# Substitutions in a minibinder against PAI 1

The target is protease synthase and sporulation negative regulatory protein PAI 1, from Bacillales.

Target sequence: MLLVVRKMEKDDVRNVREIAINSWENTYKSIIPEIIQRDFLDMAYNEVVLKNRLENSPFYIAELDGELIGFANFSNVKMDGAVELSAIYMKPGFESRGVGTMLLNRGIEELKPKRIYVSVETENTSGMNFYKARNFKFESEYDDNFNGHILKTTRLFLEQ

Starting minibinder sequence: DDSRDSFAERFFDPAREVAEANGLDIDFDDYDPTVDDAESAMEFFSPEQLDEAFSAFFHNLVN

All structures and changes in binding described here are computed predictions, not experimental observations.

## R4N + H59D

The calculation disfavors R4N + H59D relative to the starting design, which serves as the parent. In the parent, binder loop residue R4 lies against target D39, while H59 in helix 3 hydrogen-bonds to target S119 and R155. The mutant cannot be placed reliably, so its contacts are unknown. Both substitutions make an acidic binder more negative, which may suit the nearby target carboxylates poorly.

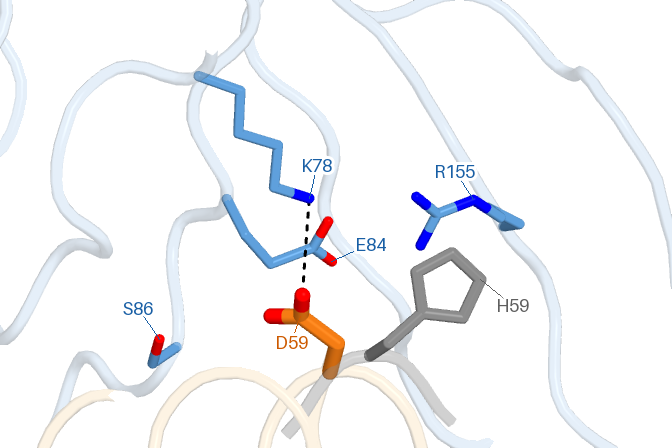
H59D is shown with the old side chain in gray, the new one in orange, and target K78, E84, S86 and R155 in blue. In every panel, a dashed line is a polar contact in that particular model; the text follows the consensus of the predictions, so the two can differ.

## D1N + R4F

By the model, D1N + R4F is less likely to bind than the parent. Binder D1 only grazes target N147, whereas R4 makes a backbone hydrogen bond to target D39. No dependable structure emerges for the mutant. Losing a positive charge beside D39 is a plausible cost, but the two substitutions are not separated.

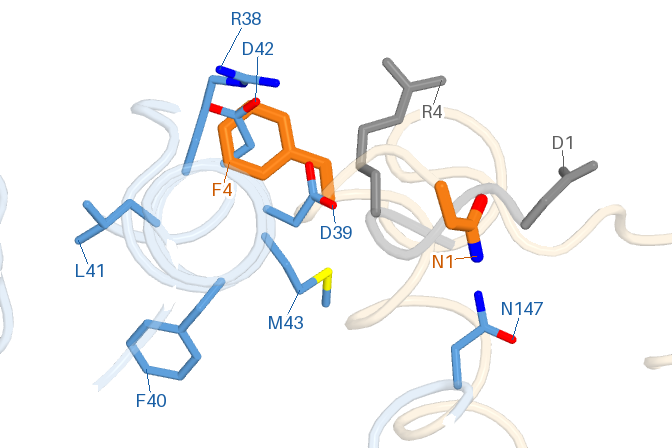
D1N + R4F is laid onto the parent's pose, near target R38, D39, D42 and N147.

## R4D + V62P

The R4D + V62P mutant is disfavored, and its position on the target is uncertain. Aspartate at binder position 4 would put a like charge near target D39. Proline replaces a valine in the binder's C-terminal loop that touches target W24 and E121. This pair alone cannot show which change is responsible.

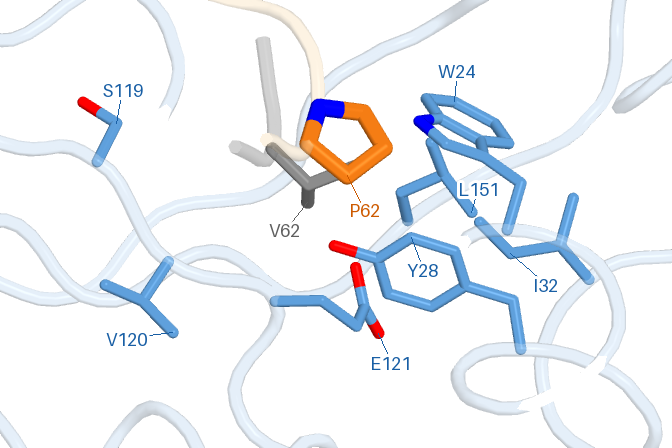
V62P is shown with target W24, Y28, S119 and E121.

## S3R + V35I

S3R + V35I makes binding less likely in the model. Binder S3 hydrogen-bonds to target D39, and V35 in helix 2 rests against target M43. Arginine might seem a good partner for D39, but it is far bulkier than serine. The mutant yields no trustworthy arrangement in which to check its fit.

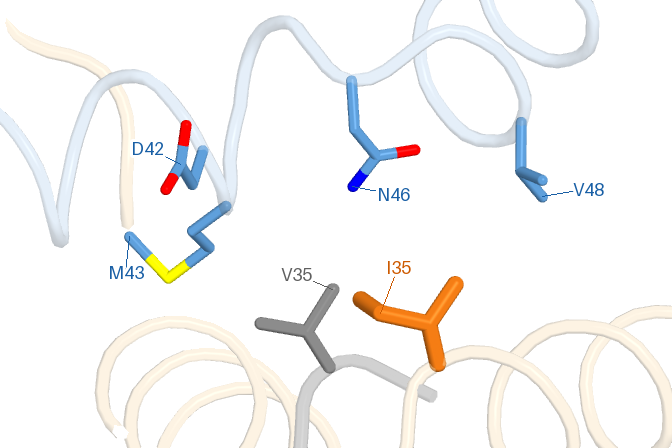
V35I appears beside target D42, M43, N46 and V48.

## P47G + V62P

The calculation strongly favors P47G + V62P. Binder P47 in helix 3 leans on target N56, which glycine hardly reaches. At position 62, proline keeps the contact with target E121 but gives up W24. Elsewhere, backbone hydrogen bonds appear from binder D5 to target N147 and from binder F7 to target D39.

The local contacts shrink, so they do not explain the gain. Freeing helix 3 while stiffening the tail may let the binder settle differently. Neither substitution can be credited alone, particularly as V62P is disfavored in combination with R4D. This mutant becomes the parent.

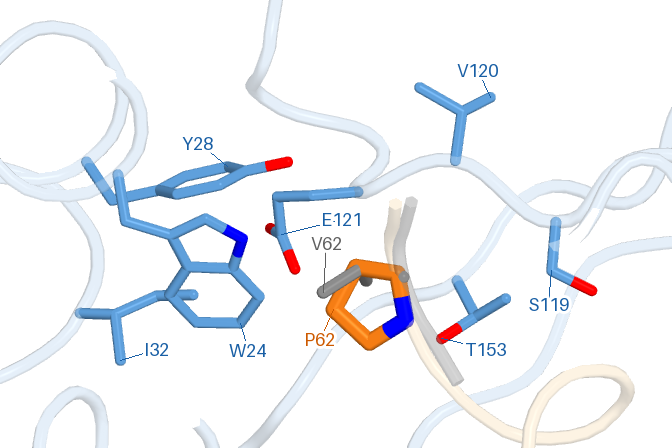
V62P is drawn among target W24, Y28, E121 and T153.

## F7V

F7V is far less likely to bind, by the model. In helix 1, the binder's phenylalanine lies among target I36, D39, F40, M43 and F146. Valine still touches most of this largely hydrophobic patch, but loses I36 and the backbone hydrogen bond to D39. The short, branched side chain probably underfills the site, and an added contact between binder L61 and target F146 does not compensate.

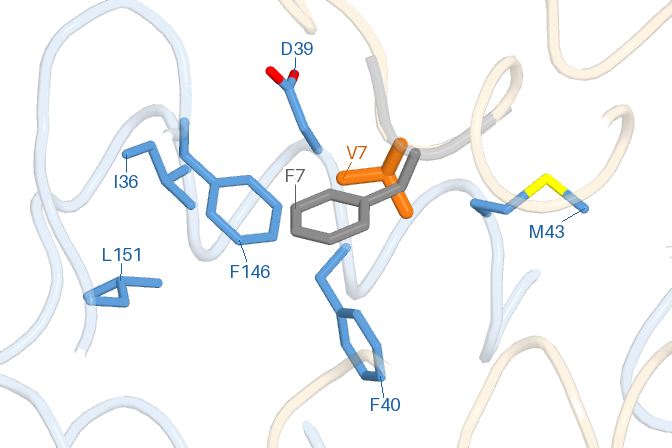
F7V is shown with target I36, D39, F40, M43 and F146.

## L50N

The model strongly disfavors L50N. Binder L50 in helix 3 only brushes target N52 and N56, and the mutant has no reliable placement, so direct contacts do not account for the loss. Leucine may support the binder's own fold, a role that polar asparagine, a poorer helix former, would fill less well.

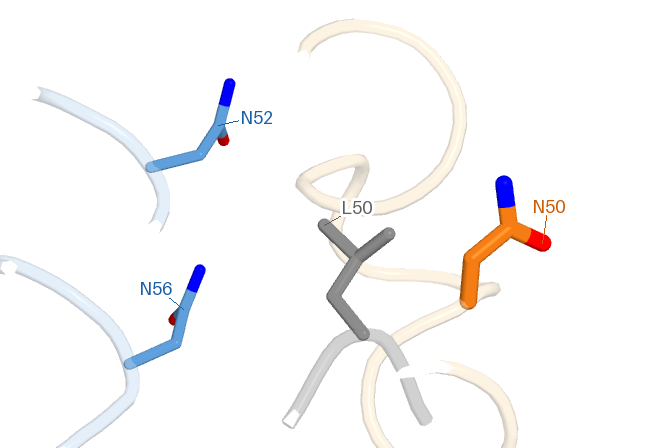
L50N is overlaid on the parent's pose beside target N52 and N56.

## D5N

With D5N, the binder is more likely to bind, by the model. The aspartate in the binder's N-terminal loop touches target F146 and makes a backbone hydrogen bond to N147. Asparagine instead lies against target D39 and hydrogen-bonds to its backbone. Removing the charge plausibly allows this approach to an acidic residue.

Binder L61 also gains contact with target F146, while binder F7, R10 and F57 lose interactions with target D39, N145 and F40, respectively. D5N is carried forward with P47G and V62P as the new parent.

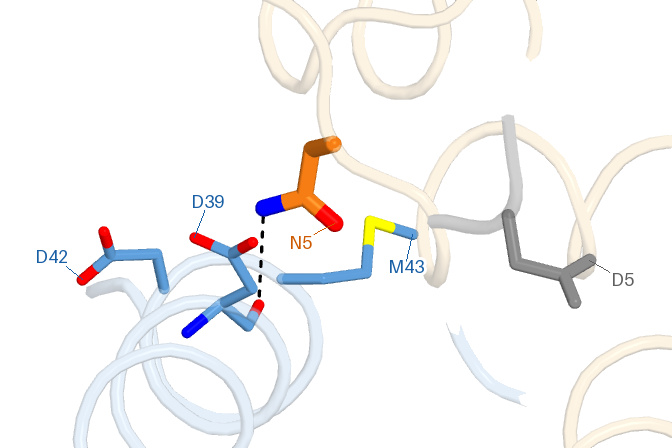
D5N is shown near target D39, D42 and M43, with the old binder laid onto the new pose.

## V35I

V35I leaves the predicted likelihood of binding about the same and is not kept. The larger binder side chain retains target M43 and also reaches D42, while binder N60 loses its backbone hydrogen bond to target Y142. This tolerance suggests that S3R is the costly part of S3R + V35I, although the parents differ.

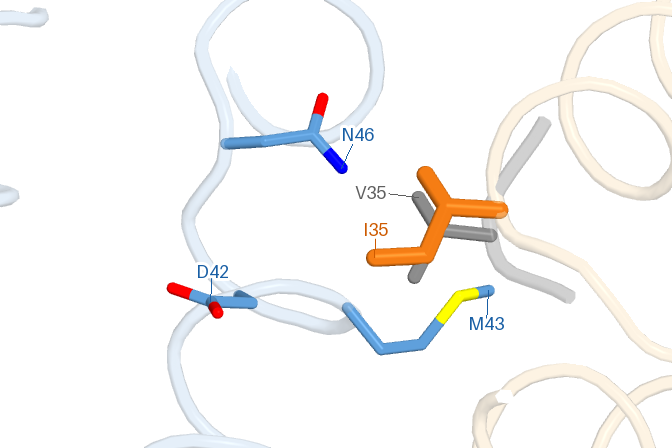
V35I is drawn with target D42, M43 and N46.

## F58L + L61F

F58L + L61F is heavily disfavored by the calculation. Binder F58 in helix 3 contacts target F40, A44, R53 and S86, and leucine retains only F40 and S86. At binder position 61, phenylalanine keeps target F40 but exchanges F146 for W24 and L151. Binder N5 also leaves target D39. A ring in the tail apparently cannot make up for the one removed from the helix.

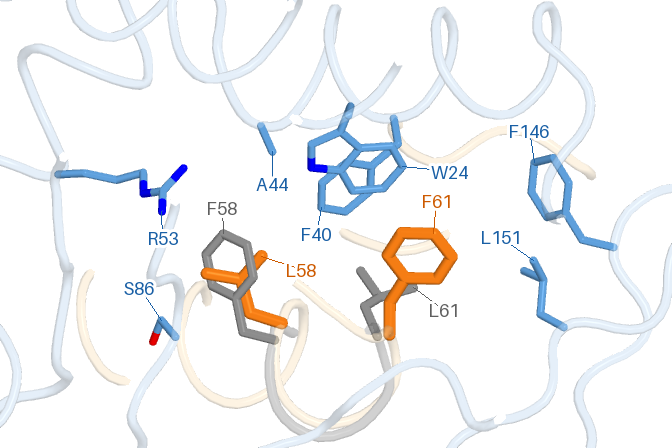
F58L + L61F is shown among target W24, F40, A44, R53, S86, F146 and L151.

## E39Y + H59E

The model rates E39Y + H59E less likely to bind than the parent. In binder helix 2, tyrosine preserves the contact with target V48 but lacks the glutamate's hydrogen bond to target N46. Binder E59 forms a salt bridge with target R155, yet also sits close to the like charge of target E84. On this evidence alone, either substitution could contribute.

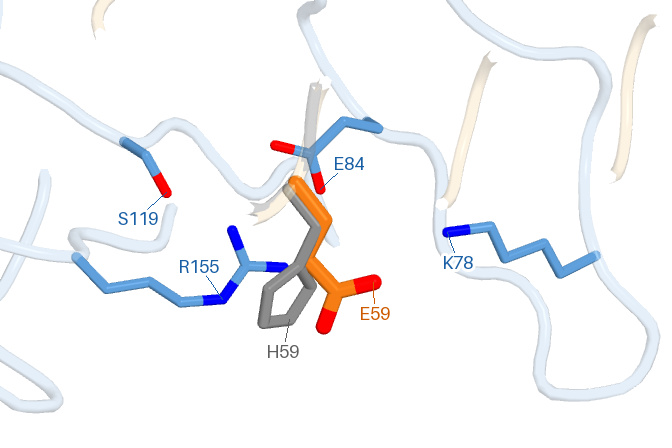
H59E appears with target K78, E84, S119 and R155.

## S55A

The calculation is essentially indifferent to S55A, and the parent stays. Alanine removes the hydrogen bond from binder helix 3 to target K78 and makes only glancing contact with target S75 and E84. Binder F54 meanwhile reaches target R53. The serine's bond may be worth little, or the new packing may offset its loss.

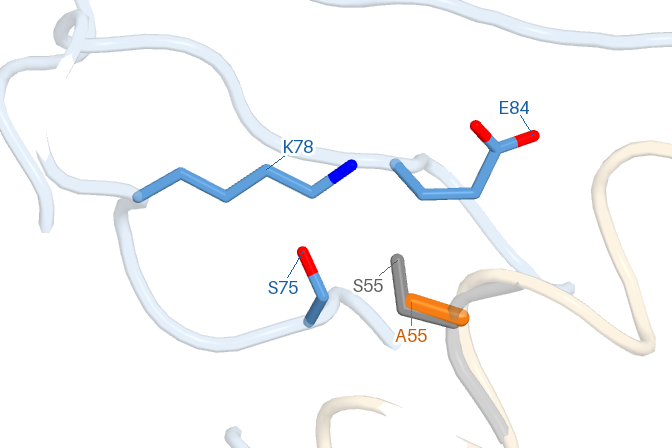
S55A is shown beside target S75, K78 and E84.

## D51E + F58M

Predicted binding becomes much less likely with D51E + F58M. Binder D51 in helix 3 hydrogen-bonds to the backbone and side chain of target N76. The longer glutamate keeps only the backbone bond and trades target S75 for N56 and S57. Methionine at binder position 58, like leucine, misses target A44 and R53, and binder N5 again leaves target D39. The cost cannot be divided between the substitutions.

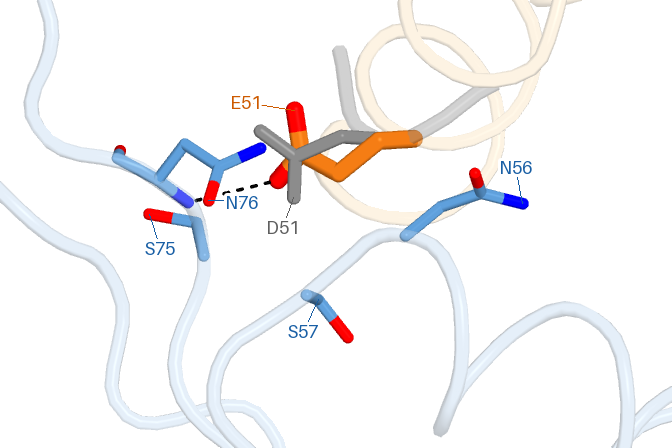
D51E is drawn with target N56, S57, S75 and N76.

## F58L

On its own, F58L is disfavored by the calculation. Leucine again fails to reach target A44 and R53, and binder M42 and S55 lose target N52 and K78, respectively. New contacts from binder F54 and N60 do not make up the difference, suggesting that the ring's breadth matters. The penalty is milder than for F58L + L61F, so L61F appears to add a cost in that pair.

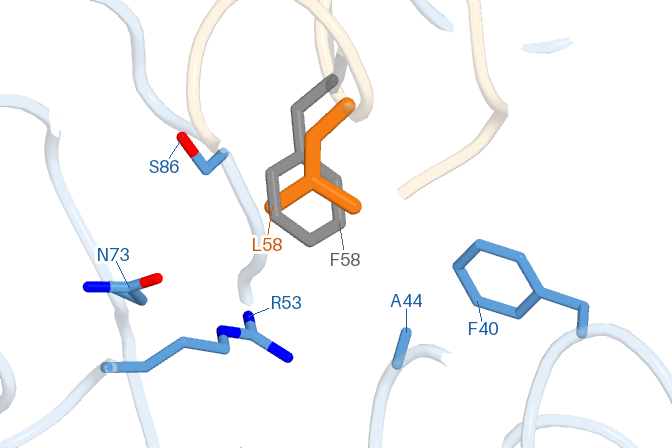
F58L is shown with target F40, A44, R53, N73 and S86.

## H59D

The H59D mutant is less likely to bind, according to the model. The binder's aspartate gains a salt bridge with target R155 and keeps the backbone hydrogen bond to S119, but loses the one to Y142. It also brings negative charge close to target E84. These costs appear to outweigh the salt bridge.

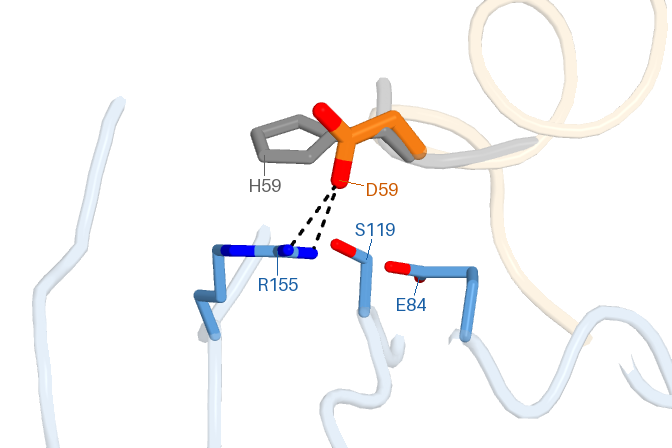
H59D appears beside target E84, S119 and R155.

## M42I + D51E

The calculation strongly disfavors M42I + D51E. Binder M42 extends from helix 2 to target V49 and N52, which the shorter isoleucine scarcely touches. Binder E51 again lacks the hydrogen bond to the target N76 side chain. Binder N5 and E39 also lose their bonds to target D39 and N46. Both mutants containing D51E fare very poorly, which casts suspicion on it without isolating it.

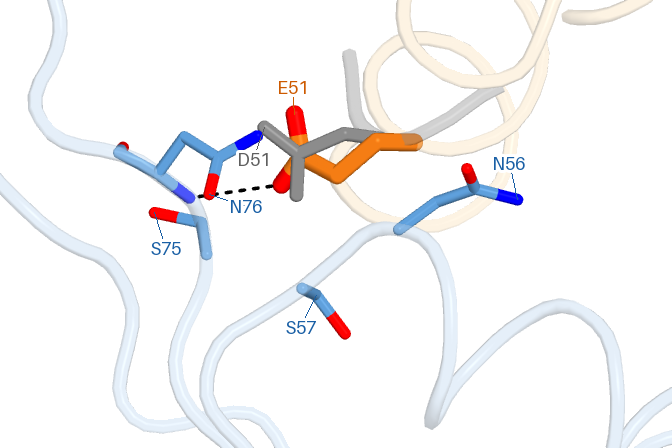
D51E is shown near target N56, S57, S75 and N76.

## H59E

H59E is about as likely to bind as the parent, by the model, and is not adopted. Like aspartate, the binder's glutamate pairs with target R155 and lies near E84, but it preserves the backbone hydrogen bond to Y142. Its extra length may allow the salt bridge without disturbing the backbone. Charge alone therefore does not explain the H59D penalty, and E39Y is the likelier liability in E39Y + H59E.

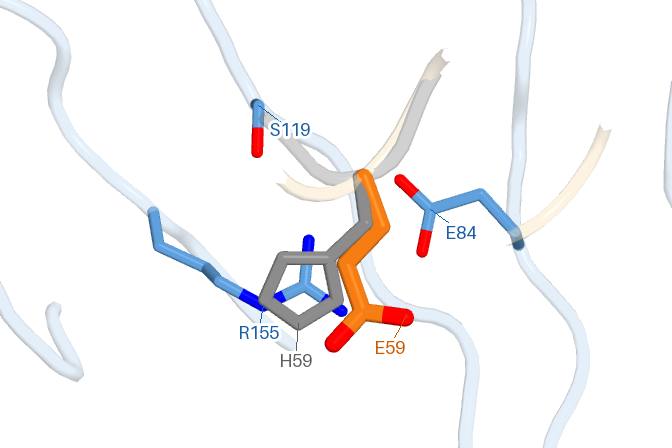
H59E is drawn with target E84, S119 and R155.

## D5N + P47G + V62P

The best design overall carries D5N + P47G + V62P. By the model, it is far more likely to bind than the starting design, and its interface is predicted with confidence.

Final sequence: DDSRNSFAERFFDPAREVAEANGLDIDFDDYDPTVDDAESAMEFFSGEQLDEAFSAFFHNLPN

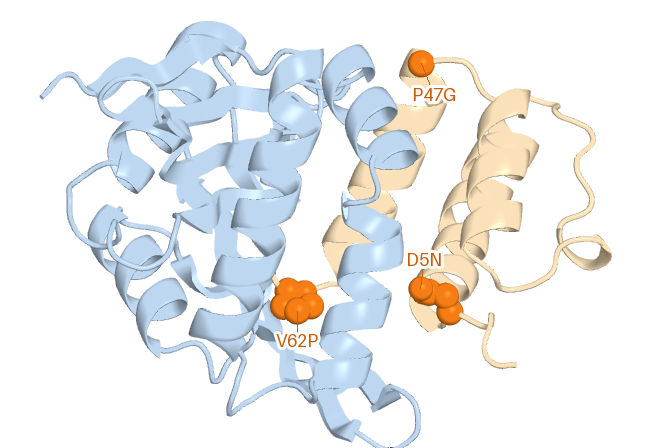
The whole final complex is shown with the target in pale blue, the binder in pale orange, and side chains that differ from the start as orange spheres.

The predictions favor a binder that covers the hydrophobic surface around target F40, M43 and F146. Phenylalanine is preferred at binder positions 7 and 58 over the nonaromatic residues tried, with F11, V35, A38 and L61 completing the patch. Binder M42 and F54 extend the packing to target V49, and leucine is favored over asparagine at position 50 despite little direct contact.

Around this core, the calculation favors polar groups of suitable length and charge. Neutral asparagine is preferred at binder position 5 beside target D39, and histidine or glutamate at 59 beside target R155. Paired substitutions suggest keeping binder D51 against target N76 and binder E39 against target N46. Binder G47 and P62 are favored together, while positions 35 and 55 tolerate conservative changes.

The predictions argue against shrinking binder F7 or F58, placing asparagine at 50, or placing aspartate at 59. Less directly, they discourage lengthening binder D51, enlarging L61, or replacing R4. They give no reason to pursue an added contact or salt bridge at the expense of existing packing and hydrogen bonds.